# Shaping a minibinder against an archaeal hemerythrin-like domain

Our target was a hemerythrin-like domain-containing protein from Archaea, and our binder was a miniprotein of 92 residues.

Target sequence: MVDPIEIIKKEHQIIQKYISELDEMTYSVSVNVRDLSFMFKEVFRFLEQHEKKEELLFEALSDGGYEIAIEQVKFEHGDIKEKRDIVLKAINKGDEGEIKGVLHIECAELVDRIKAHILAEEGAMDKIRWDKVDKDTVEKIELLQIVPSRKLL

Starting binder: MTKEEIEELVLEIIKIVRKKYKEELGLDPNKVYRLYFKIEGDKLSLYLRVIKANGLSESTKKYKFTIDIEDKDLEDLYNQYVDMFIEALKEQ

Modelled complex:
């Protein structure tokens, strides 16, 4: 089985790259609404796939006695989804003035929340060596069939 | 200047400061940095927010500078953001 912790870590690198591009947009004096909308929707499609398998992996690791705050992870995923929906609502209305305001405030806060969330997860995962995870936990995780998410086009 | 024009000015200054620190000094990869501002009445407040997150804890520090909008000066705003970054880099 491919190391599932390495799969999640590599996906964090992909997310960080796209979040960095979104972050640059949060500082822009002008915005291309179509480019923002496309990028925002694709980033969050990838993030949703990532979060689903991450929660399965982290729950199995937590059940096996590994130090992962799985309930805090799930809470933060929910918070990210709520903030995403605020931004997406503005994008879908198509009012450039409203989108610009949401970009500089709510979207900027969302970017910072995702960055901090990933840093916390990386800190927890850095304490876990896959080659030292107990056999019972490995067997449970193998049943999850964790594979890389499809990345943005 | 209108409120919108002031906001655009500050955003351009923020972009210049961010570029300076990306090119000249390494930001801590374990921290999240945000330059932002607020306009409240006749006051313009400049902020740097720094979030440090590790697996079990998160801490936030804010640096703030406030000026009367009528007294704004482009060079002063830039220097204030630079000073906040210098202070933040010295503390960790």

The site was mostly helical. On one side lay the target's Asp23, Tyr27 and Val29, facing the binder's first helix. Alongside ran a target helix bearing His104, Asp112 and Ala116, partly covered by the binder's strands.

Every structure and binding outcome here was computed, not measured. Each step added mutations to the best design so far and was compared with it.

## Around the target's Tyr27 and Asp112

We begin with R34Y/N54L/G55T, which seemed, in the predictions, highly unfavorable to binding. The binder's Arg34, on the first strand, had formed salt bridges with the target's Asp23 and Asp112 and hydrogen bonds with Thr26 and Tyr27. Tyrosine has no positive charge to offer those acids. That was a plausible cause, but the variant had no reliable pose, and the mutations at the more peripheral Asn54 and Gly55 could have contributed.

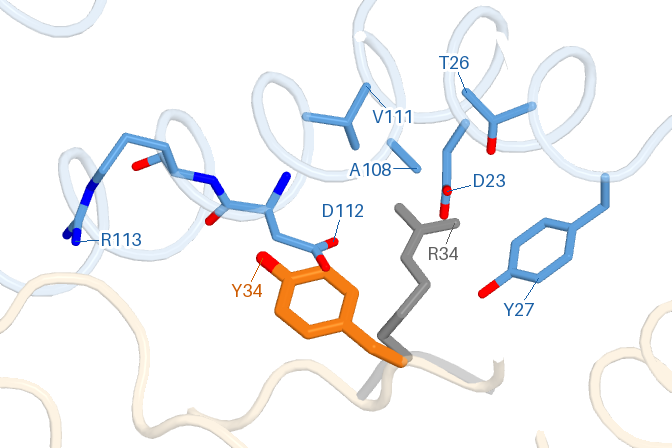
R34Y overlaid on the earlier pose near the target's Asp23, Tyr27 and Asp112, with the old side chain in gray, the new one in orange and target residues in blue. Here and below, any dashes link polar atoms that lie close in one sampled model; the text follows the consensus of the predictions, so the two can differ.

The short version for step 2, E12M/I14W/P29L: likely much worse binding. On the binder's first helix, Glu12 had rested against the target's Val29 and Ile14 against Tyr27, while the binder's loop residue Pro29 only grazed the target's Leu119. No convincing complex emerged. A tryptophan may have crowded the space beside Tyr27, though it was not tested alone.

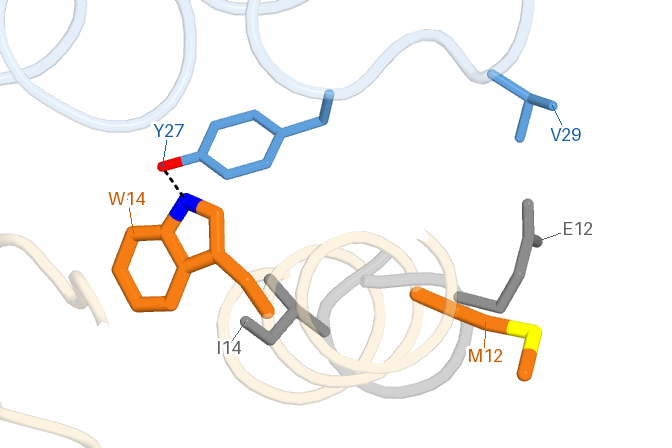
I14W and E12M with the target's Tyr27 and Val29.

Scoring V32I in step 3 suggested essentially unchanged binding. The binder's Val32, on the first strand, lay against the target's Asp112, Lys115 and Ala116. Isoleucine kept those contacts and reached Leu119 too, so there was apparently room for another carbon but little reward. The starting design stayed in place.

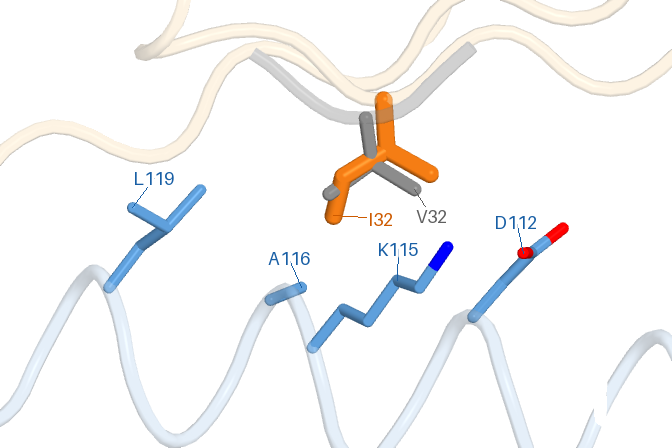
V32I with the target's Asp112, Lys115, Ala116 and Leu119.

When L35R was modeled in step 4, the complex was severely destabilized and no dependable pose remained. The binder's Leu35 had only brushed the target's Tyr27, so the contacts did not explain this. Perhaps this strand leucine helped hold the binder's own core together, where a charge would be costly.

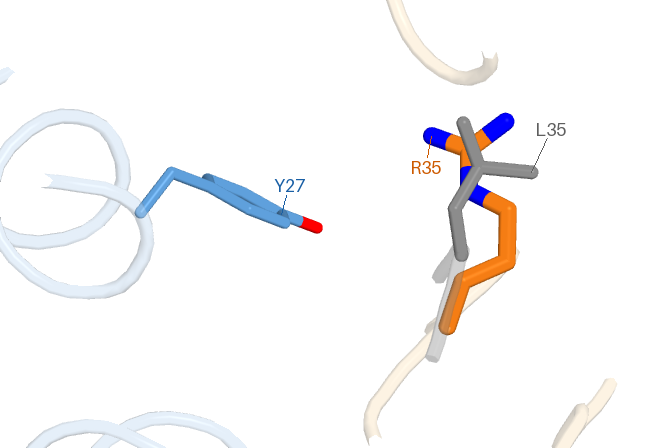
L35R with the target's Tyr27.

In step 5, the L11H/K31E/R34K variant showed sharply reduced predicted binding. The binder's Leu11 had nestled among the target's Tyr27, Val29 and His104, a setting that suits a nonpolar side chain, while Lys31 hardly met the target. Lysine at position 34 kept the charge but lacked arginine's broad, hydrogen-bonding guanidinium group. With no trustworthy pose, we could not divide the blame.

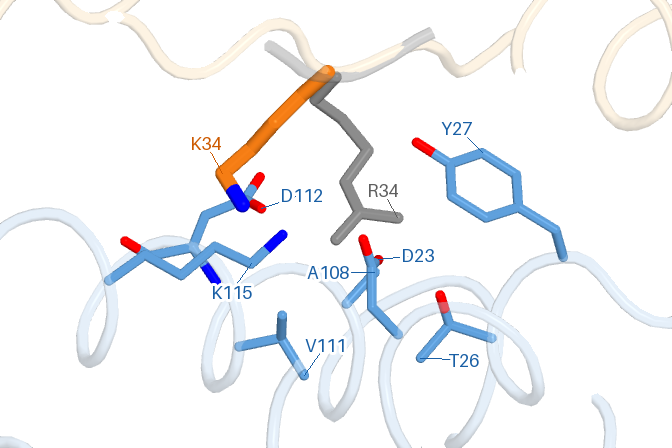
R34K overlaid on the earlier pose near the target's Asp23, Thr26, Tyr27 and Asp112.

Step 6, E12Y/R18Q/P29K, probably left the binder holding on about as tightly in the model, and was not kept. The binder's Arg18 had paired with the target's Asp23 and Glu24; glutamine instead made a hydrogen bond to Tyr27. Tyr12 lost touch with the target's Val29, and the binder's Lys29 stayed marginal. Meanwhile the binder's Tyr36 and Phe37 picked up the target's Ile105 and His104, so gains and losses may have canceled.

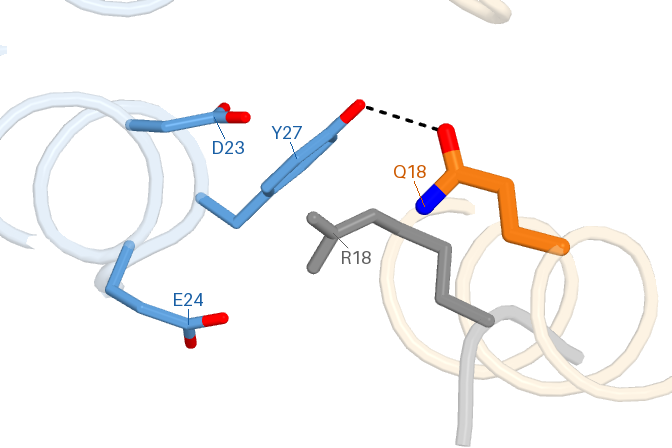
R18Q with the target's Asp23, Glu24 and Tyr27.

It seemed that K22P/P29K/R49H, in step 7, was very unfavorable to predicted binding, with no credible pose. It removed the residues behind the salt bridges from the binder's Lys22 to the target's Glu24 and from Arg49 to Asp112. Proline can disrupt a helix, and histidine is shorter than arginine and usually neutral. Since P29K had been tolerated in step 6, these were the likelier culprits.

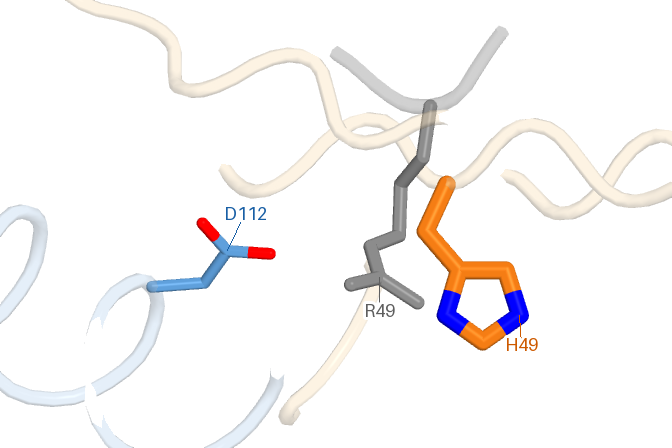
R49H with the target's Asp112.

## Toward the rim at the target's Ala116 and Ala120

The short version for step 8, G55S: likely no change in binding. The binder's Gly55 sat in a loop skimming the target's Ala120, and serine found no lasting partner there. Small shifts elsewhere brought no net benefit, and the mutation was left behind.

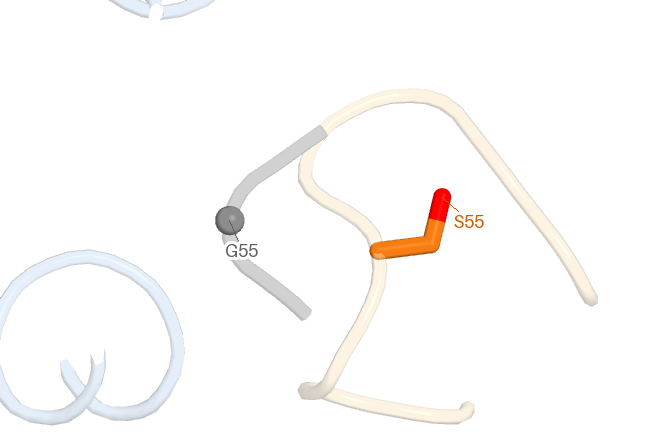
G55S, with the old binder overlaid on the new pose and no target residue near enough to draw.

Scoring I14S/R18F/A53E in step 9 suggested far poorer binding, without a reliable pose. Serine offered less nonpolar surface than the binder's Ile14 had presented to the target's Tyr27, and phenylalanine could not replace Arg18's salt bridges. On the second strand, glutamate put a charge where the binder's Ala53 had met the target's Ala116. Any of these might have mattered.

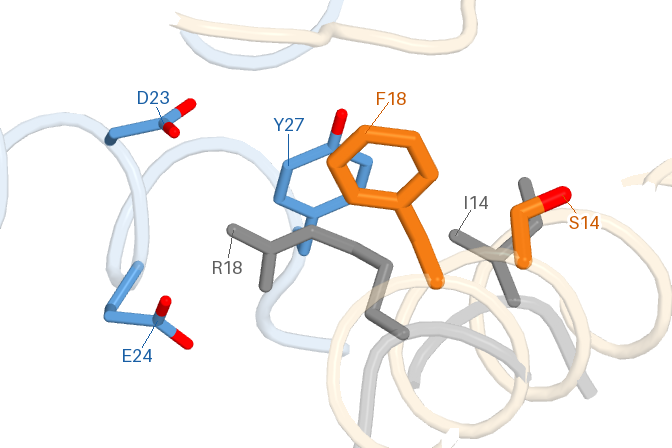
R18F and I14S overlaid on the earlier pose near the target's Asp23, Glu24 and Tyr27.

When E58Y was modeled in step 10, the complex was about as stable as before. On the binder's third strand, Glu58 gave up its salt bridge to the target's Arg113. Tyrosine instead hydrogen-bonded to Glu76 and the His117 backbone, and leaned on Ala116 and Ala120. This looked like an even trade, and Glu58 stayed.

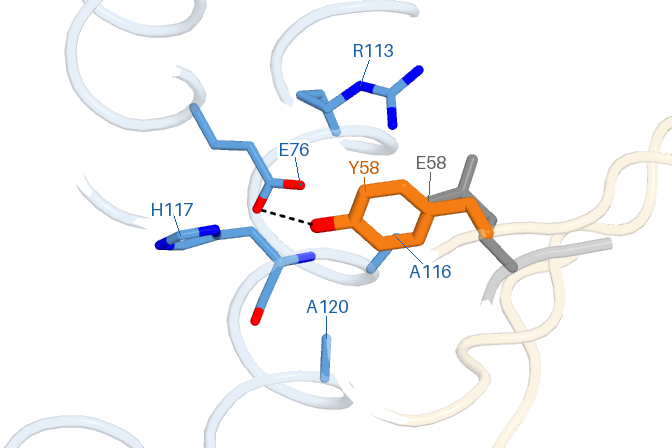
E58Y with the target's Glu76, Arg113, Ala116, His117 and Ala120.

In step 11, the K31R variant showed improved predicted binding and became the best design so far. The binder's Lys31, on the first strand, had scarcely reached the target's Leu119, and arginine made no persistent contact. The gains came elsewhere: the binder's Tyr36 and Lys38 settled against the target's Ile105, and Arg49 against Glu109. The effect may have been indirect, although some of those contacts had appeared earlier without benefit.

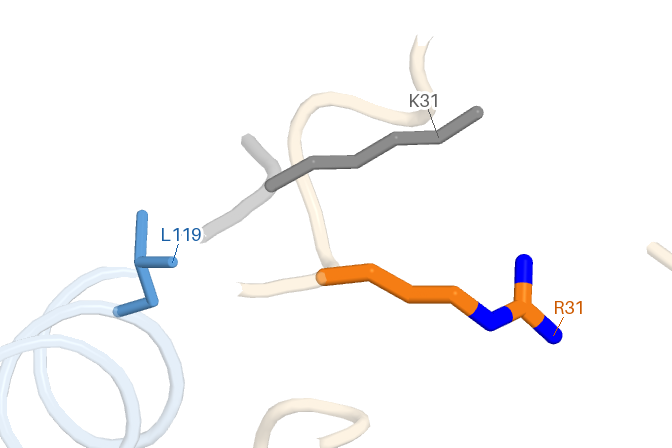
K31R with the target's Leu119.

Step 12, E8D/V32I/L56W, probably left the binder gripping more tightly in the model, and all three mutations were carried forward with K31R. In the binder's loop, Leu56 had just grazed the target's Gln72. Tryptophan spread across Ala69, Gln72, Val73, Glu76, His117, Ala120 and Glu121, its broad ring suiting the small nonpolar residues and the carbon stems of the polar ones.

On the binder's first helix, Asp8 kept the contact with the target's Val29 and added a salt bridge to Lys100. Ile32 touched the same residues as valine had. The binder's Tyr36 and Phe37 also engaged the target's His104, while some packing around Glu109 and Asp112 was lost. Trp56 was an attractive explanation, but neither it nor Asp8 was isolated.

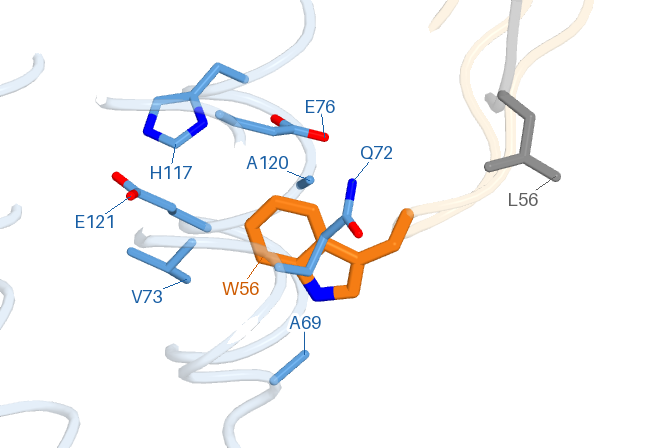
L56W, with the old binder overlaid on the new pose, near the target's Ala69, Gln72, Val73, Glu76, His117, Ala120 and Glu121.

It seemed that A53W, placed in this design in step 13, was strongly unfavorable to predicted binding. The binder's Ala53 by now only skirted the target's Leu119. Tryptophan reached Ala116, but the binder's Trp56 lost its contact with the target's His117. Perhaps a second large ring disturbed the seating of the first.

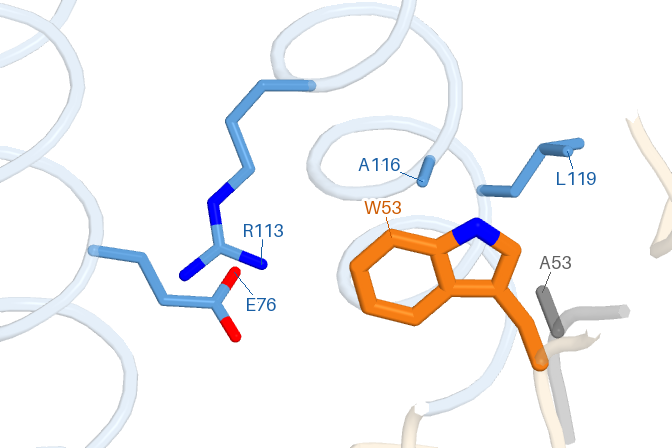
A53W with the target's Glu76, Arg113, Ala116 and Leu119.

## The first helix and the strand beside it

The short version for step 14, R18K: likely no change in binding, so arginine stayed. The binder's Lys18 still lay against the target's Tyr27 but lost the salt bridge to Asp23. Together with the glutamine in step 6, this suggested that the bridge was dispensable.

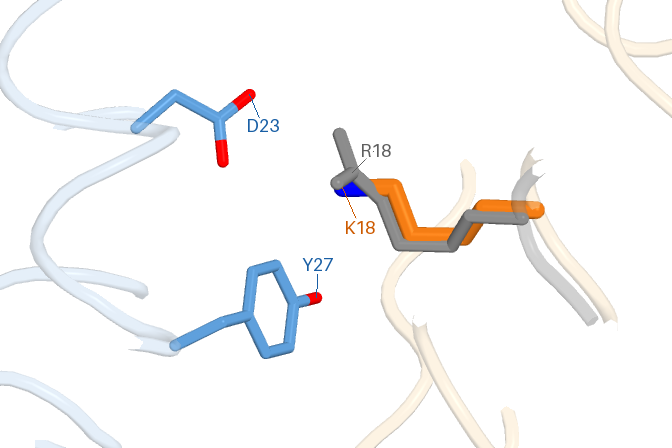
R18K with the target's Asp23 and Tyr27.

Scoring E12D in step 15 suggested much the same binding, and it was not adopted. The binder's Glu12 now made only glancing contact with the target's Val29, as did aspartate. Shortening a side chain at the margin, while keeping its charge, apparently mattered little.

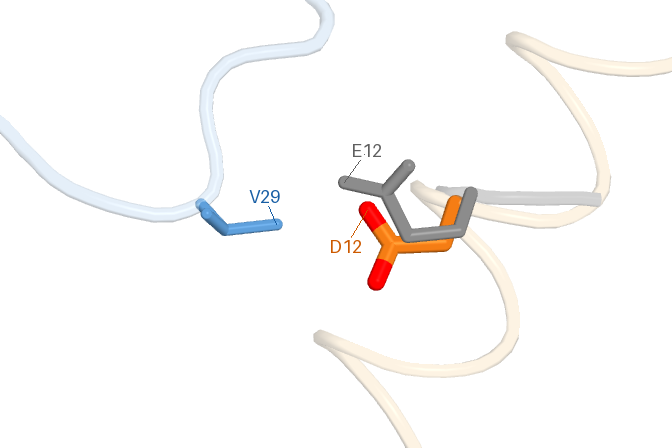
E12D with the target's Val29.

When L11M was modeled in step 16, the complex was essentially unaffected. The binder's Met11 met the target's Tyr27, Val29 and His104 just as leucine had. This patch seemed to accept either nonpolar side chain of similar size, and leucine remained.

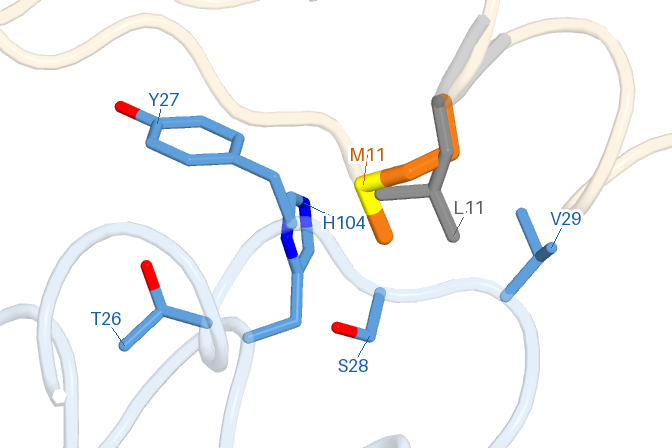
L11M with the target's Tyr27, Val29 and His104.

In step 17, the E12L/R34T/N54T variant showed greatly reduced predicted binding. The binder's Thr34 could hydrogen-bond to the target's Asp112, but the salt bridges were gone, along with the links to Asp23, Thr26, Tyr27 and Ala108. The binder's Leu11 also lost the target's Val29, and Trp56 lost His117. Positions 12 and 54 had little or no contact before or after, which pointed to Arg34 without proving it.

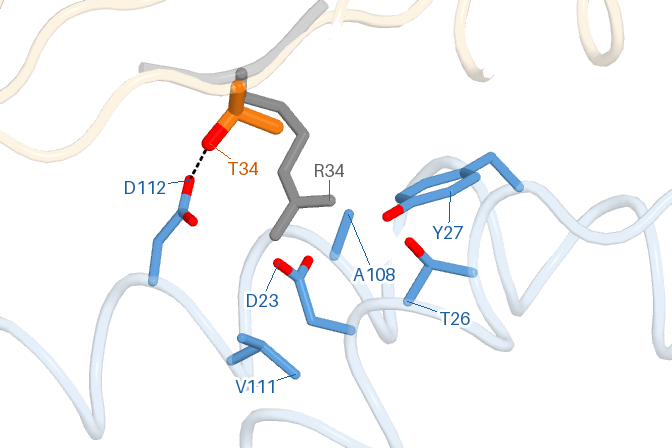
R34T with the target's Asp23, Thr26, Tyr27, Ala108 and Asp112.

## The interface as a whole

The best design overall came from step 12 and carried E8D/K31R/V32I/L56W. It was predicted to bind far better than the starting design, with a confidently modeled interface.

Final binder: MTKEEIEDLVLEIIKIVRKKYKEELGLDPNRIYRLYFKIEGDKLSLYLRVIKANGWSESTKKYKFTIDIEDKDLEDLYNQYVDMFIEALKEQ

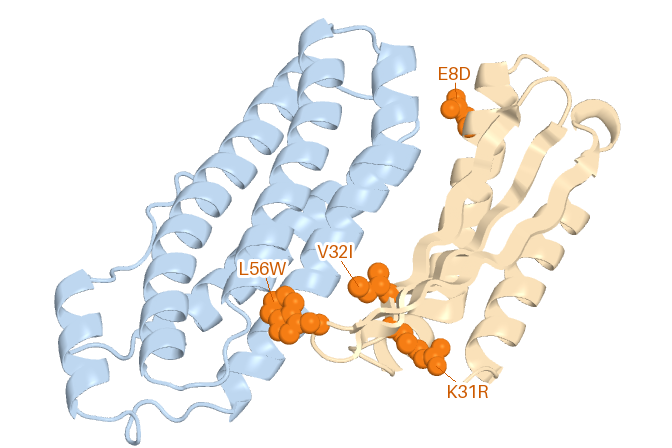
The final complex, with the target in pale blue, the binder in pale orange and the side chains that differ from the start as orange spheres.

So what did this target want? At the center, the predictions favored arginine at binder position 34, spanning the target's Asp23 and Asp112. Every variant replacing it fared much worse, though each carried other mutations. The binder's Arg49 added salt bridges to the target's Glu109 and Asp112.

Around the target's Tyr27 and Val29, the predictions favored medium-sized nonpolar binder residues: leucine or methionine at 11, and isoleucine at 14. The binder's Tyr36, Phe37 and Lys38 covered the target's His104 and Ile105. At the edges, the favored design had a broad aromatic ring at binder position 56 and an acid at 8 facing the target's Lys100, a pair introduced together. Arginine at 31 was preferred for reasons the contacts left unclear.

Binder positions 12, 18, 32, 55 and 58 each tolerated some change. The predictions argued against arginine in place of Leu35 and a bulky ring at 53 beside Trp56. Less certainly, they discouraged proline at 22, histidine at 11 or 49, and a much larger or smaller side chain at 14.